Side-chain swaps in a nanobody designed against TusB

The target was the sulfurtransferase complex subunit TusB from Pseudaeromonas.

Target sequence: MLYHIIHSPFEQCSLAQCLTRLRPGQDRLLLSRDAVIAAASPHWQAQLAALAVPVYVLAEDLAARGLNAGVGEVIDMAGFVELVAQQGNPLLWG

Starting nanobody (VHH), numbered sequentially along the chain: QVQLQESGGGLVQAGGSLRLSCAASGNSISYYTIGWYRQAPGKEREFVAAIYKNGRTVYADSVKGRFTISRDNAKNTVYLQMNSLKPEDTAVYYCASKQDGYWGQGTQVTVSS

This is the structural model for those sequences.
């Protein structure tokens, strides 16, 4: 399952809830919009790095916010389209 | 799809160094995000370091400045250079592809005081 998070972890707990459900070897995590803040935040970086689950971060949303990812695989929109083509439609979480 | 085999573990005195290898077969290591994890007896497995497909690296706070993860695509291998080893680093070390969720068999690292 490709889980898609779009809300800031500082404004909503959708990321925290999603982390409890991720299954290694089965699930993948995509961060876009305000959720990309987690990839640049020290607390959330540590939790995301520890996952045995792939984490993807949308480059366009990082750039729009002036952020650099400290964790996760940074992908552009073409990479997102490729990911959906391979993994199926994402489940928006939150 | 990728098969991973750890090696390079052993017994070393505190302050010493070891280099672990994670050799890949069946596919190119460059297609995967590779992580190193470790598990001491009676403890949960903990994250050590990872290298992303684009070459970016990330480390657990407990190993920053002492451990270095690297990748050699020509040898299809990811390395973990461990310097300034402490008794607390004693564990079985595993490499894993984050995409596949599978672990190698592990390699024992023992650091004596």
């Amino acid at each position: 399952m490709l889980y898609h998070i779009i809300h800031s972890p500082f404004e909503q707990c959708s990321l925290a809830q999603c982390l409890t459900r991720l299954r290694p070897g089965q699930d993948r995590l995509l961060l876009s919009r305000d959720a990309v803040i987690a990839a640049a935040s020290p607390h959330w970086q540590a939790q995301l790095a520890a996952l045995a689950v792939p984490v993807y971060v949308l480059a366009e949303d990082l750039a729009a916010r002036g952020l650099n990812a400290g964790v996760g695989e940074v992908i552009d929109m073409a990479g997102f389209v490729e990911l959906v083509a391979q993994q199926g439609n994402p489940l928006l979480w939150g | 799809q990728v098969q991973l085999q750890e090696s390079g573990g052993g017994l070393v005195q505190a302050g010493g160094s070891l280099r672990l290898s994670c050799a890949a077969s069946g596919n190119s290591i460059s297609y995967y995000t590779i992580g190193w994890y470790r598990q001491a007896p009676g403890k949960e497995r903990e994250f050590v370091a990872a290298i992303y497909k684009n070459g970016r690296t990330v480390y657990a706070d407990s190993v920053k400045g002492r451990f270095t993860i690297s990748r050699d695509n020509a040898k299809n291998t990811v390395y973990l250079q461990m310097n300034s080893l402490k008794p607390e680093d004693t564990a079985v070390y595993y490499c894993a592809s984050k995409q596949d969720g599978y672990w190698g068999q592990g390699t024992q690292v023992t650091v004596s005081s």

All structures and outcomes here were predicted by a model rather than measured, and real binding may differ.

1. The first candidate carried Y52P, in the binder's CDR2 loop. In the starting design, which served as the parent, Tyr52 lay against target Val71, Gly72 and Glu73 and hydrogen-bonded to the Gly72 backbone. The candidate ranked worse and was dropped. The model could not place it reliably on the target. Proline has neither an aromatic ring nor a hydroxyl and also restricts the backbone, so lost contacts and an altered loop were both plausible causes.

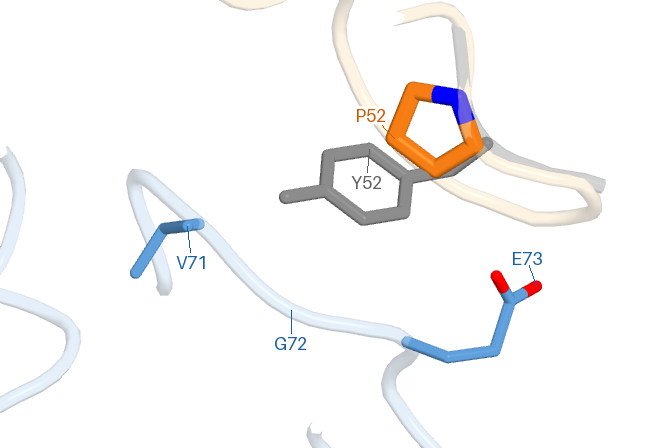
Y52P laid onto the parent's pose beside target Val71, Gly72 and Glu73, with the old side chain in gray, the new one in orange and target residues in blue. Each close-up shows one of several predicted models, with close polar atoms joined by dashes; the text follows the consensus of the predictions, so the two can differ.

2. The swap Y52W put tryptophan in place of the same tyrosine, which covered the target from Val71 to Glu73. Predicted binding was weaker, and Tyr52 stayed. No dependable pose emerged. Aromatic character alone seemed insufficient: the indole is wider than a phenol ring and carries its hydrogen-bond donor in a different place.

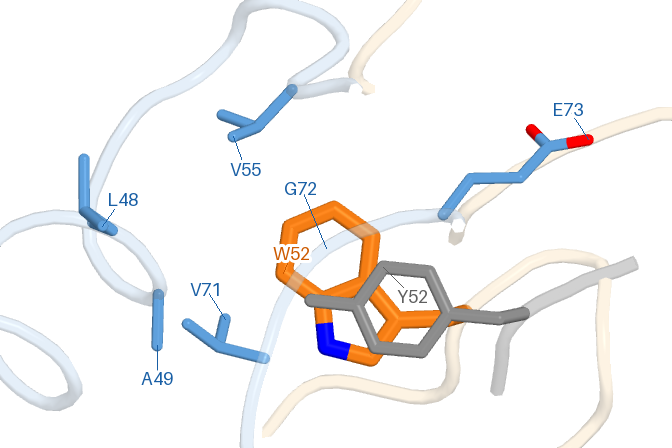
Y52W with target Leu48, Ala49, Val55 and Val71 to Glu73.

3. With V58Y, also in CDR2, tyrosine replaced a valine whose only partner was target Ala49. The modelled interaction got much stronger, and this candidate became the parent. Tyr58 kept the Ala49 contact and also reached target Gln45, Ala46 and Val71. Alanines leave a helix surface low and open, and the flat ring probably covered that surface while bridging to Val71, which the short valine had not reached.

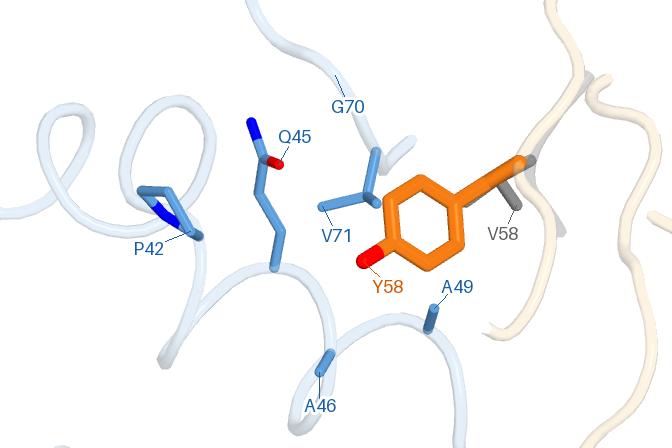
V58Y among target Pro42, Gln45, Ala46, Ala49, Gly70 and Val71.

4. Next, Y58W exchanged the new tyrosine, resting on target Gln45, Ala46, Ala49 and Val71, for tryptophan. The swap was computed to be highly unfavorable and was not kept. The model gave no trustworthy arrangement of the two proteins. The larger ring system may have fitted poorly between the target's helix and Val71.

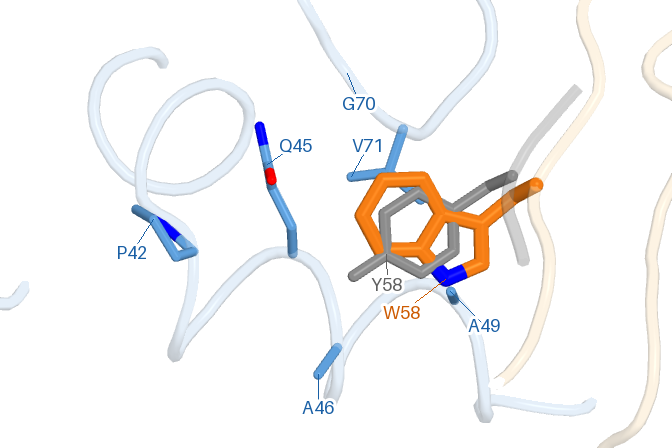
Y58W near target Gln45, Ala46, Ala49 and Val71.

5. In CDR3, G101L added a leucine side chain where glycine had only grazed target Pro24 and Gly25. This candidate was far inferior by the score, so Gly101 remained. Its position on the target was uncertain. Glycine fits tight spaces and adopts backbone angles that other residues resist, and either property could have mattered despite its slight contact with the target.

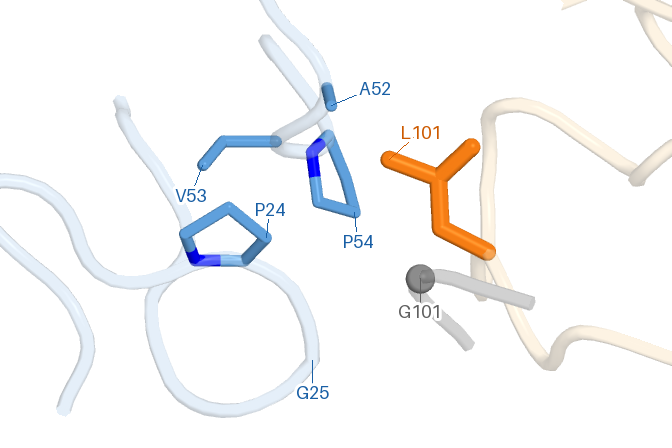
G101L with target Pro24, Gly25 and Ala52 to Pro54.

6. The CDR2 swap R56F replaced an arginine that hydrogen-bonded to the backbone of target Ala69 and leaned on Gly70. Predicted binding was much weaker, and the parent was retained. Phe56 merely brushed Ala69. The rigid ring apparently found little to lie against on this target loop, so it offered almost nothing in return for the arginine's contacts.

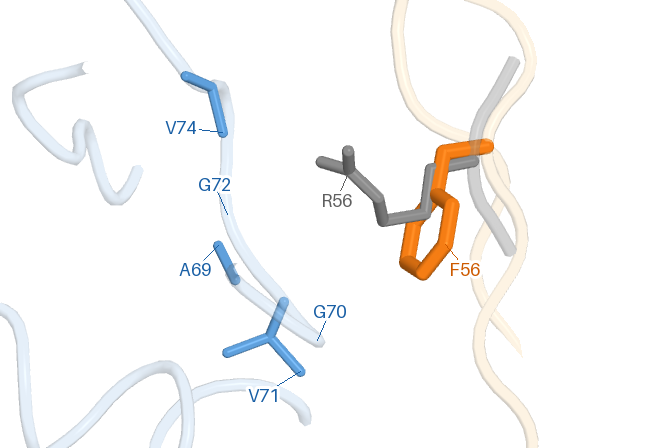
R56F beside target Ala69 to Gly72 and Val74.

7. In CDR1, Y32N substituted asparagine for a tyrosine that had no consistent contact with the target. The candidate ranked better and became the parent, now carrying V58Y and Y32N. Asn32 itself only skimmed target Glu73. Elsewhere, binder Arg56 gained a hydrogen bond to the target's Gly70 backbone, and binder Lys98 gained packing against target Val53 and Pro54. The benefit was probably indirect, with the smaller residue letting neighboring loops settle closer to the target.

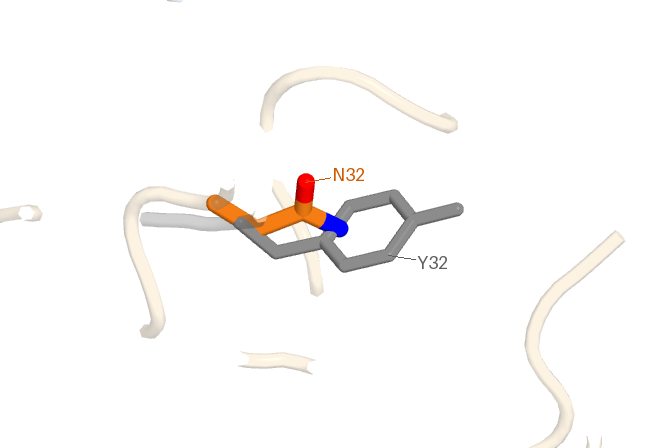
Y32N, with no target residue near enough to be drawn.

8. The swap K98Y changed a CDR3 lysine that hydrogen-bonded to the backbones of target Ala49 and Leu51 and ran alongside Ala52, Val53 and Pro54. The modelled interaction got weaker, and Lys98 was kept. Tyrosine preserved the packing but not the hydrogen bonds, while binder Arg56 lost its packing on target Gly70 and its bond to the Val71 backbone. Lysine's charged tip likely suited the carbonyl oxygens exposed at the end of the target's helix better than a phenol did.

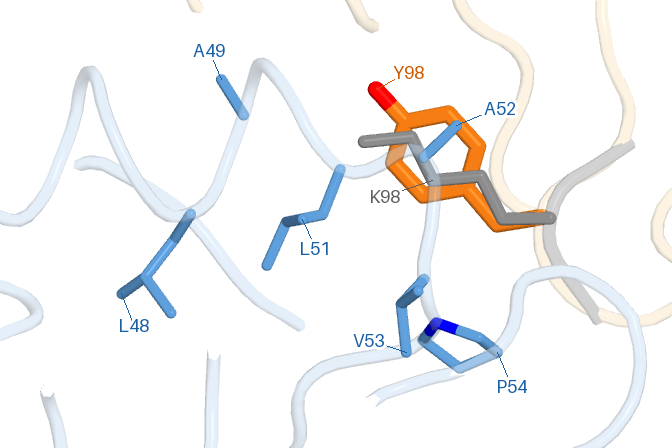
K98Y with target Leu48, Ala49 and Leu51 to Pro54.

9. Proline entered CDR2 through R56P. In this parent, Arg56 hydrogen-bonded along the target backbone from Ala69 to Gly72 and rested against Ala69 and Gly70. The candidate ranked far worse and was discarded. No reliable complex was predicted. Besides removing the long side chain, proline removes a backbone NH and limits rotation, which may have distorted CDR2.

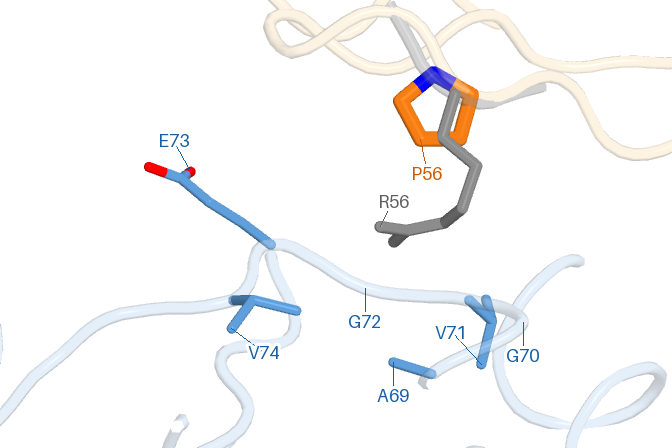
R56P next to the target stretch from Ala69 to Val74.

10. The next swap, T33R, placed arginine at a CDR1 position where threonine hydrogen-bonded to target Glu73. It was computed to be strongly unfavorable, and Thr33 stayed. The model did not settle on a binding mode. Although arginine can form a salt bridge with glutamate, it needs room to do so, and it was probably too long for a gap that threonine already spanned.

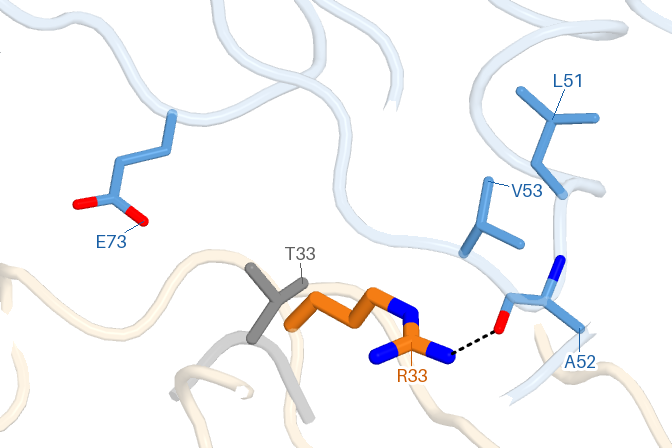
T33R with target Leu51, Ala52, Val53 and Glu73.

11. With Y52V, a small branched side chain replaced the tyrosine that lay across target Val71 to Glu73 and bonded to the Gly72 backbone. Predicted binding was far weaker, leaving the parent unchanged. The candidate could not be placed with confidence. Valine is hydrophobic, but it presumably lacked the reach to cover this stretch, and its side chain cannot form a hydrogen bond.

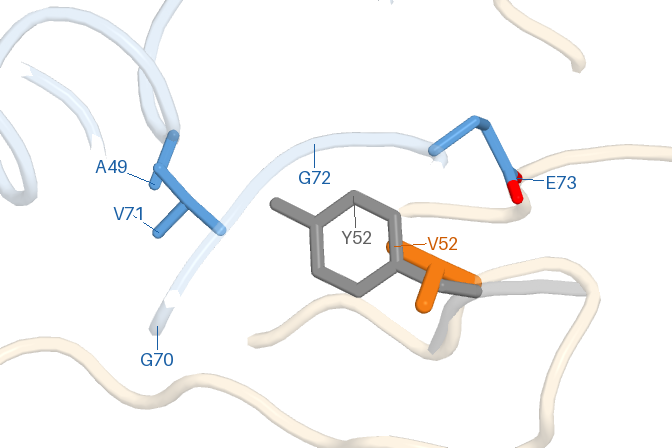
Y52V laid onto the parent's pose, with target Ala49 and Gly70 to Glu73.

12. Threonine replaced tyrosine in Y58T. The parent's Tyr58 touched target Gln45, Ala46, Ala49 and Val71 and here also hydrogen-bonded to the Ala46 backbone. By the score the candidate was greatly inferior, and it was set aside. Its pose was unresolved. Threonine retains a hydroxyl but holds it close to the backbone, so it likely could not span the patch that the ring had covered.

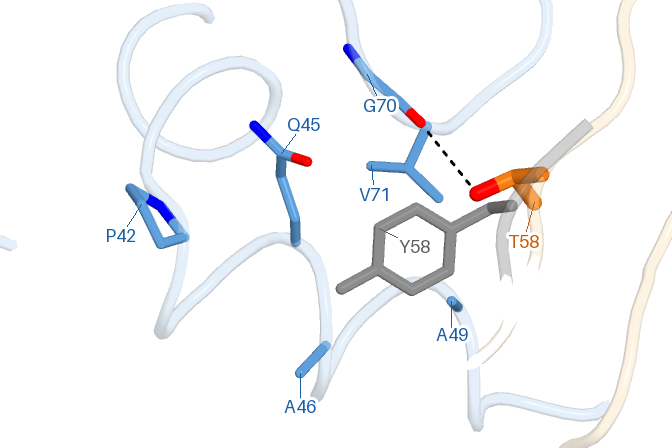
Y58T facing target Gln45, Ala46, Ala49 and Val71.

13. The swap R56K exchanged one positive side chain for another at the position bonded to the target backbone from Ala69 to Gly72. The modelled interaction got much weaker, and Arg56 remained. There was no dependable pose from which to read new contacts. Positive charge alone evidently did not satisfy this position, although the size of the loss was unexplained.

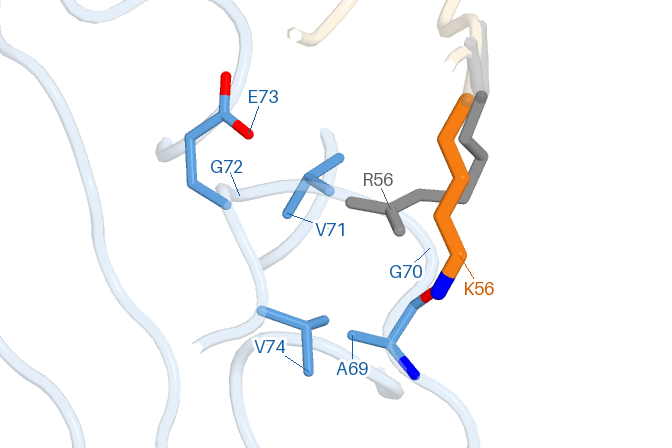
R56K laid onto the parent's pose, alongside target Ala69 to Val74.

14. In Y52F, the hydroxyl was removed from the tyrosine that contacted target Val71 to Glu73 and hydrogen-bonded to the Gly72 backbone. This candidate ranked far worse and was not carried forward. Phe52 still lay against the same residues, but the hydrogen bond was gone, and binder Arg56 lost its bonds to the backbones of target Gly70, Val71 and Gly72. Because the swap isolated the hydroxyl, it suggested that this group helped hold CDR2 in register with the target loop.

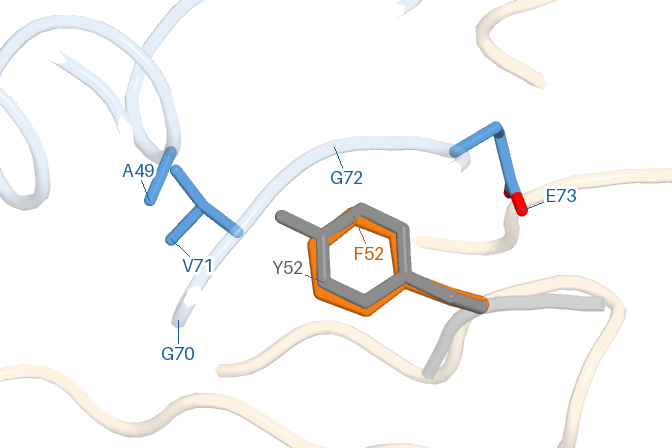
Y52F with target Ala49 and Gly70 to Glu73.

15. Alanine was introduced by R56A, in place of the arginine that followed the target backbone from Ala69 to Gly72. The swap was computed to be unfavorable, and the parent stood. Ala56 made no lasting contact, and binder Trp103, in the framework, lost its packing against target Ala52. A methyl group was probably too short to reach the loop, and the distant loss hinted at a shift in how the whole binder sat.

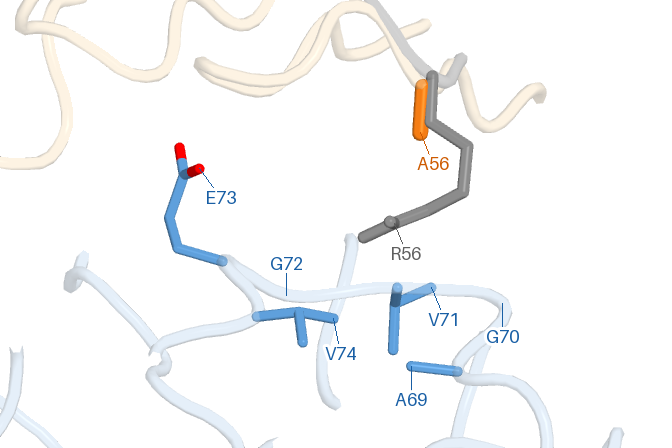
R56A near target Ala69 to Val74.

16. The swap Y58M put methionine where tyrosine spanned target Gln45, Ala46, Ala49 and Val71 and bonded to the Ala46 backbone. Predicted binding was much weaker, so Tyr58 was retained. The model found no convincing placement. Taken with the valine, tryptophan and threonine results, this suggested that the patch favored tyrosine's size and flat shape, perhaps with its hydroxyl, over hydrophobicity in general.

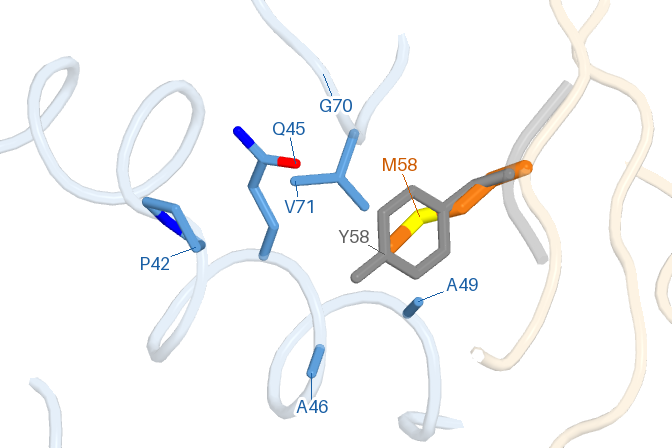
Y58M beside target Gln45, Ala46, Ala49 and Val71.

17. With G101R, arginine replaced the CDR3 glycine, which in this parent lightly touched target Gly25. The candidate was far inferior by the score and was dropped. Arg101 did rest against target Pro24, but other contacts disappeared: binder Tyr37 and Arg56 lost hydrogen bonds to the backbones of target Leu51 and Ala69, respectively, and binder Lys98 came away from target Val53. As may have happened with leucine, a bulky side chain here seemed to disturb the wider interface.

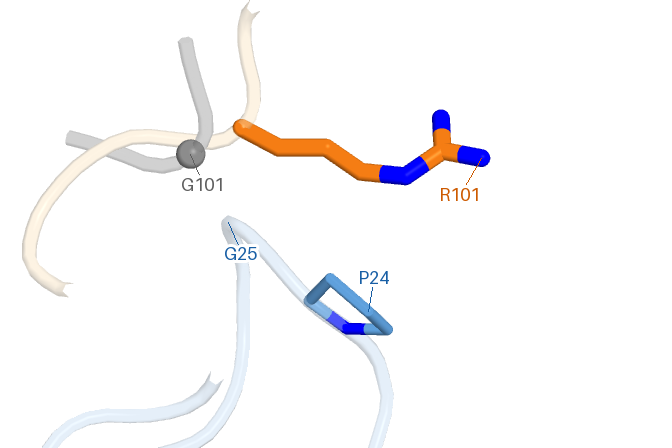
G101R with target Pro24 and Gly25.

18. In CDR2, K53S put serine in place of a lysine that hydrogen-bonded to target Glu73 only through its own backbone. The modelled interaction got stronger, and the candidate became the parent. Ser53 kept the backbone bond and added one from its side chain to Glu73. Binder Thr33 also gained a bond from its backbone to Glu73, and binder Gln99 gained one to target Tyr56. A short hydroxyl side chain probably fitted around the glutamate better than a long, mobile one, even though lysine had the complementary charge.

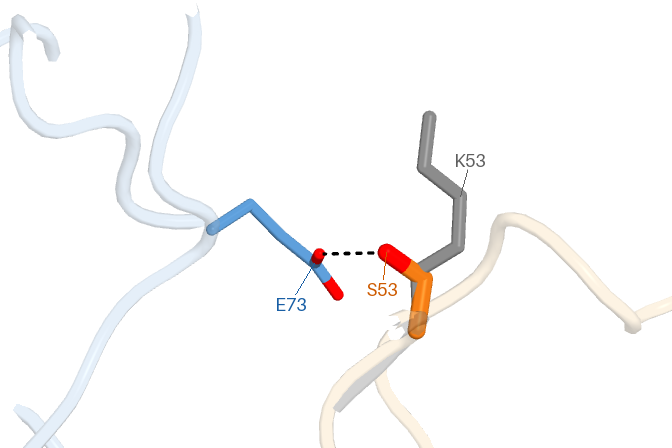
K53S next to target Glu73.

19. The swap R56V replaced an arginine that now lay against target Ala69, Gly70 and Val71 and hydrogen-bonded to the backbone from Ala69 to Gly72. The candidate ranked about level with the parent, which was kept. Val56 rested on Gly70 and made none of those hydrogen bonds. The contacts did not explain why valine was tolerated when phenylalanine, proline, lysine and alanine were not, but the result implied that arginine's hydrogen bonds were dispensable, at least in this parent.

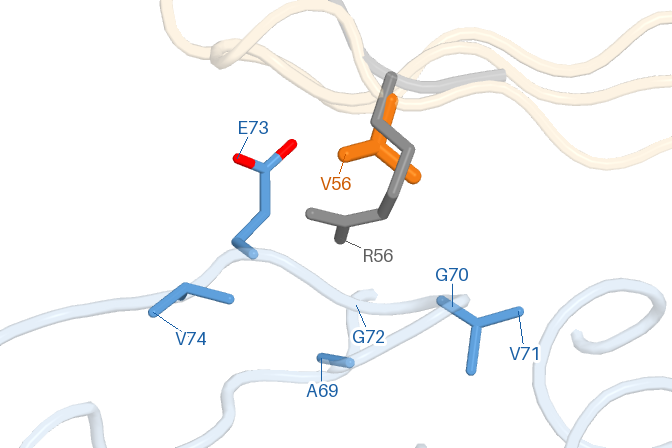
R56V alongside target Ala69 to Val74.

The best design overall was candidate 18, which combined V58Y, Y32N and K53S. It ranked far better than the starting nanobody, and its interface was predicted with confidence.

Final sequence: QVQLQESGGGLVQAGGSLRLSCAASGNSISYNTIGWYRQAPGKEREFVAAIYSNGRTYYADSVKGRFTISRDNAKNTVYLQMNSLKPEDTAVYYCASKQDGYWGQGTQVTVSS

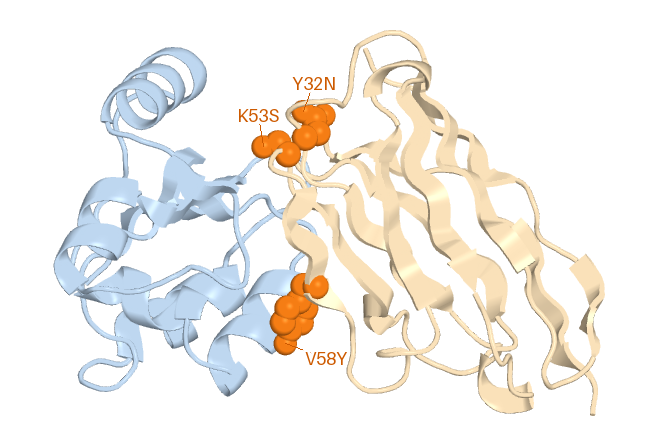
The whole final complex, with the target in pale blue, the binder in pale orange and the side chains that differ from the start as orange spheres.

The predictions favored a binder that covered TusB's small nonpolar residues and hydrogen-bonded to its exposed backbone. Tyrosine was preferred at two CDR2 positions. At 58, where it gave the largest gain, it bridged the target's Gln45, Ala46 and Ala49 to Val71. At 52 it lay over target Val71 to Glu73, and its hydroxyl appeared crucial. Around target Glu73, short hydroxyl-bearing residues, binder Thr33 and Ser53, were favored over long positive ones. At nearby binder position 32, asparagine did better than tyrosine, probably indirectly.

In CDR3, the predictions favored Lys98, which bonded to the backbone at the end of the target's helix, and glycine at 101. Binder Gln99 met target Arg28, Pro54 and Tyr56, while framework Tyr37, Phe47 and Trp103 together engaged target Ala49 to Ala52, though none of these binder positions was varied. At binder position 56, arginine followed the target loop from Ala69 to Gly72, and only valine matched it among the replacements tried.

The changes to avoid, according to the predictions, were replacing either CDR2 tyrosine, adding bulk at 33 or 101, trading Lys98 for tyrosine, and placing phenylalanine, proline, lysine or alanine at 56. Chemical similarity was no safeguard, since Y52F and R56K each carried a large computed cost.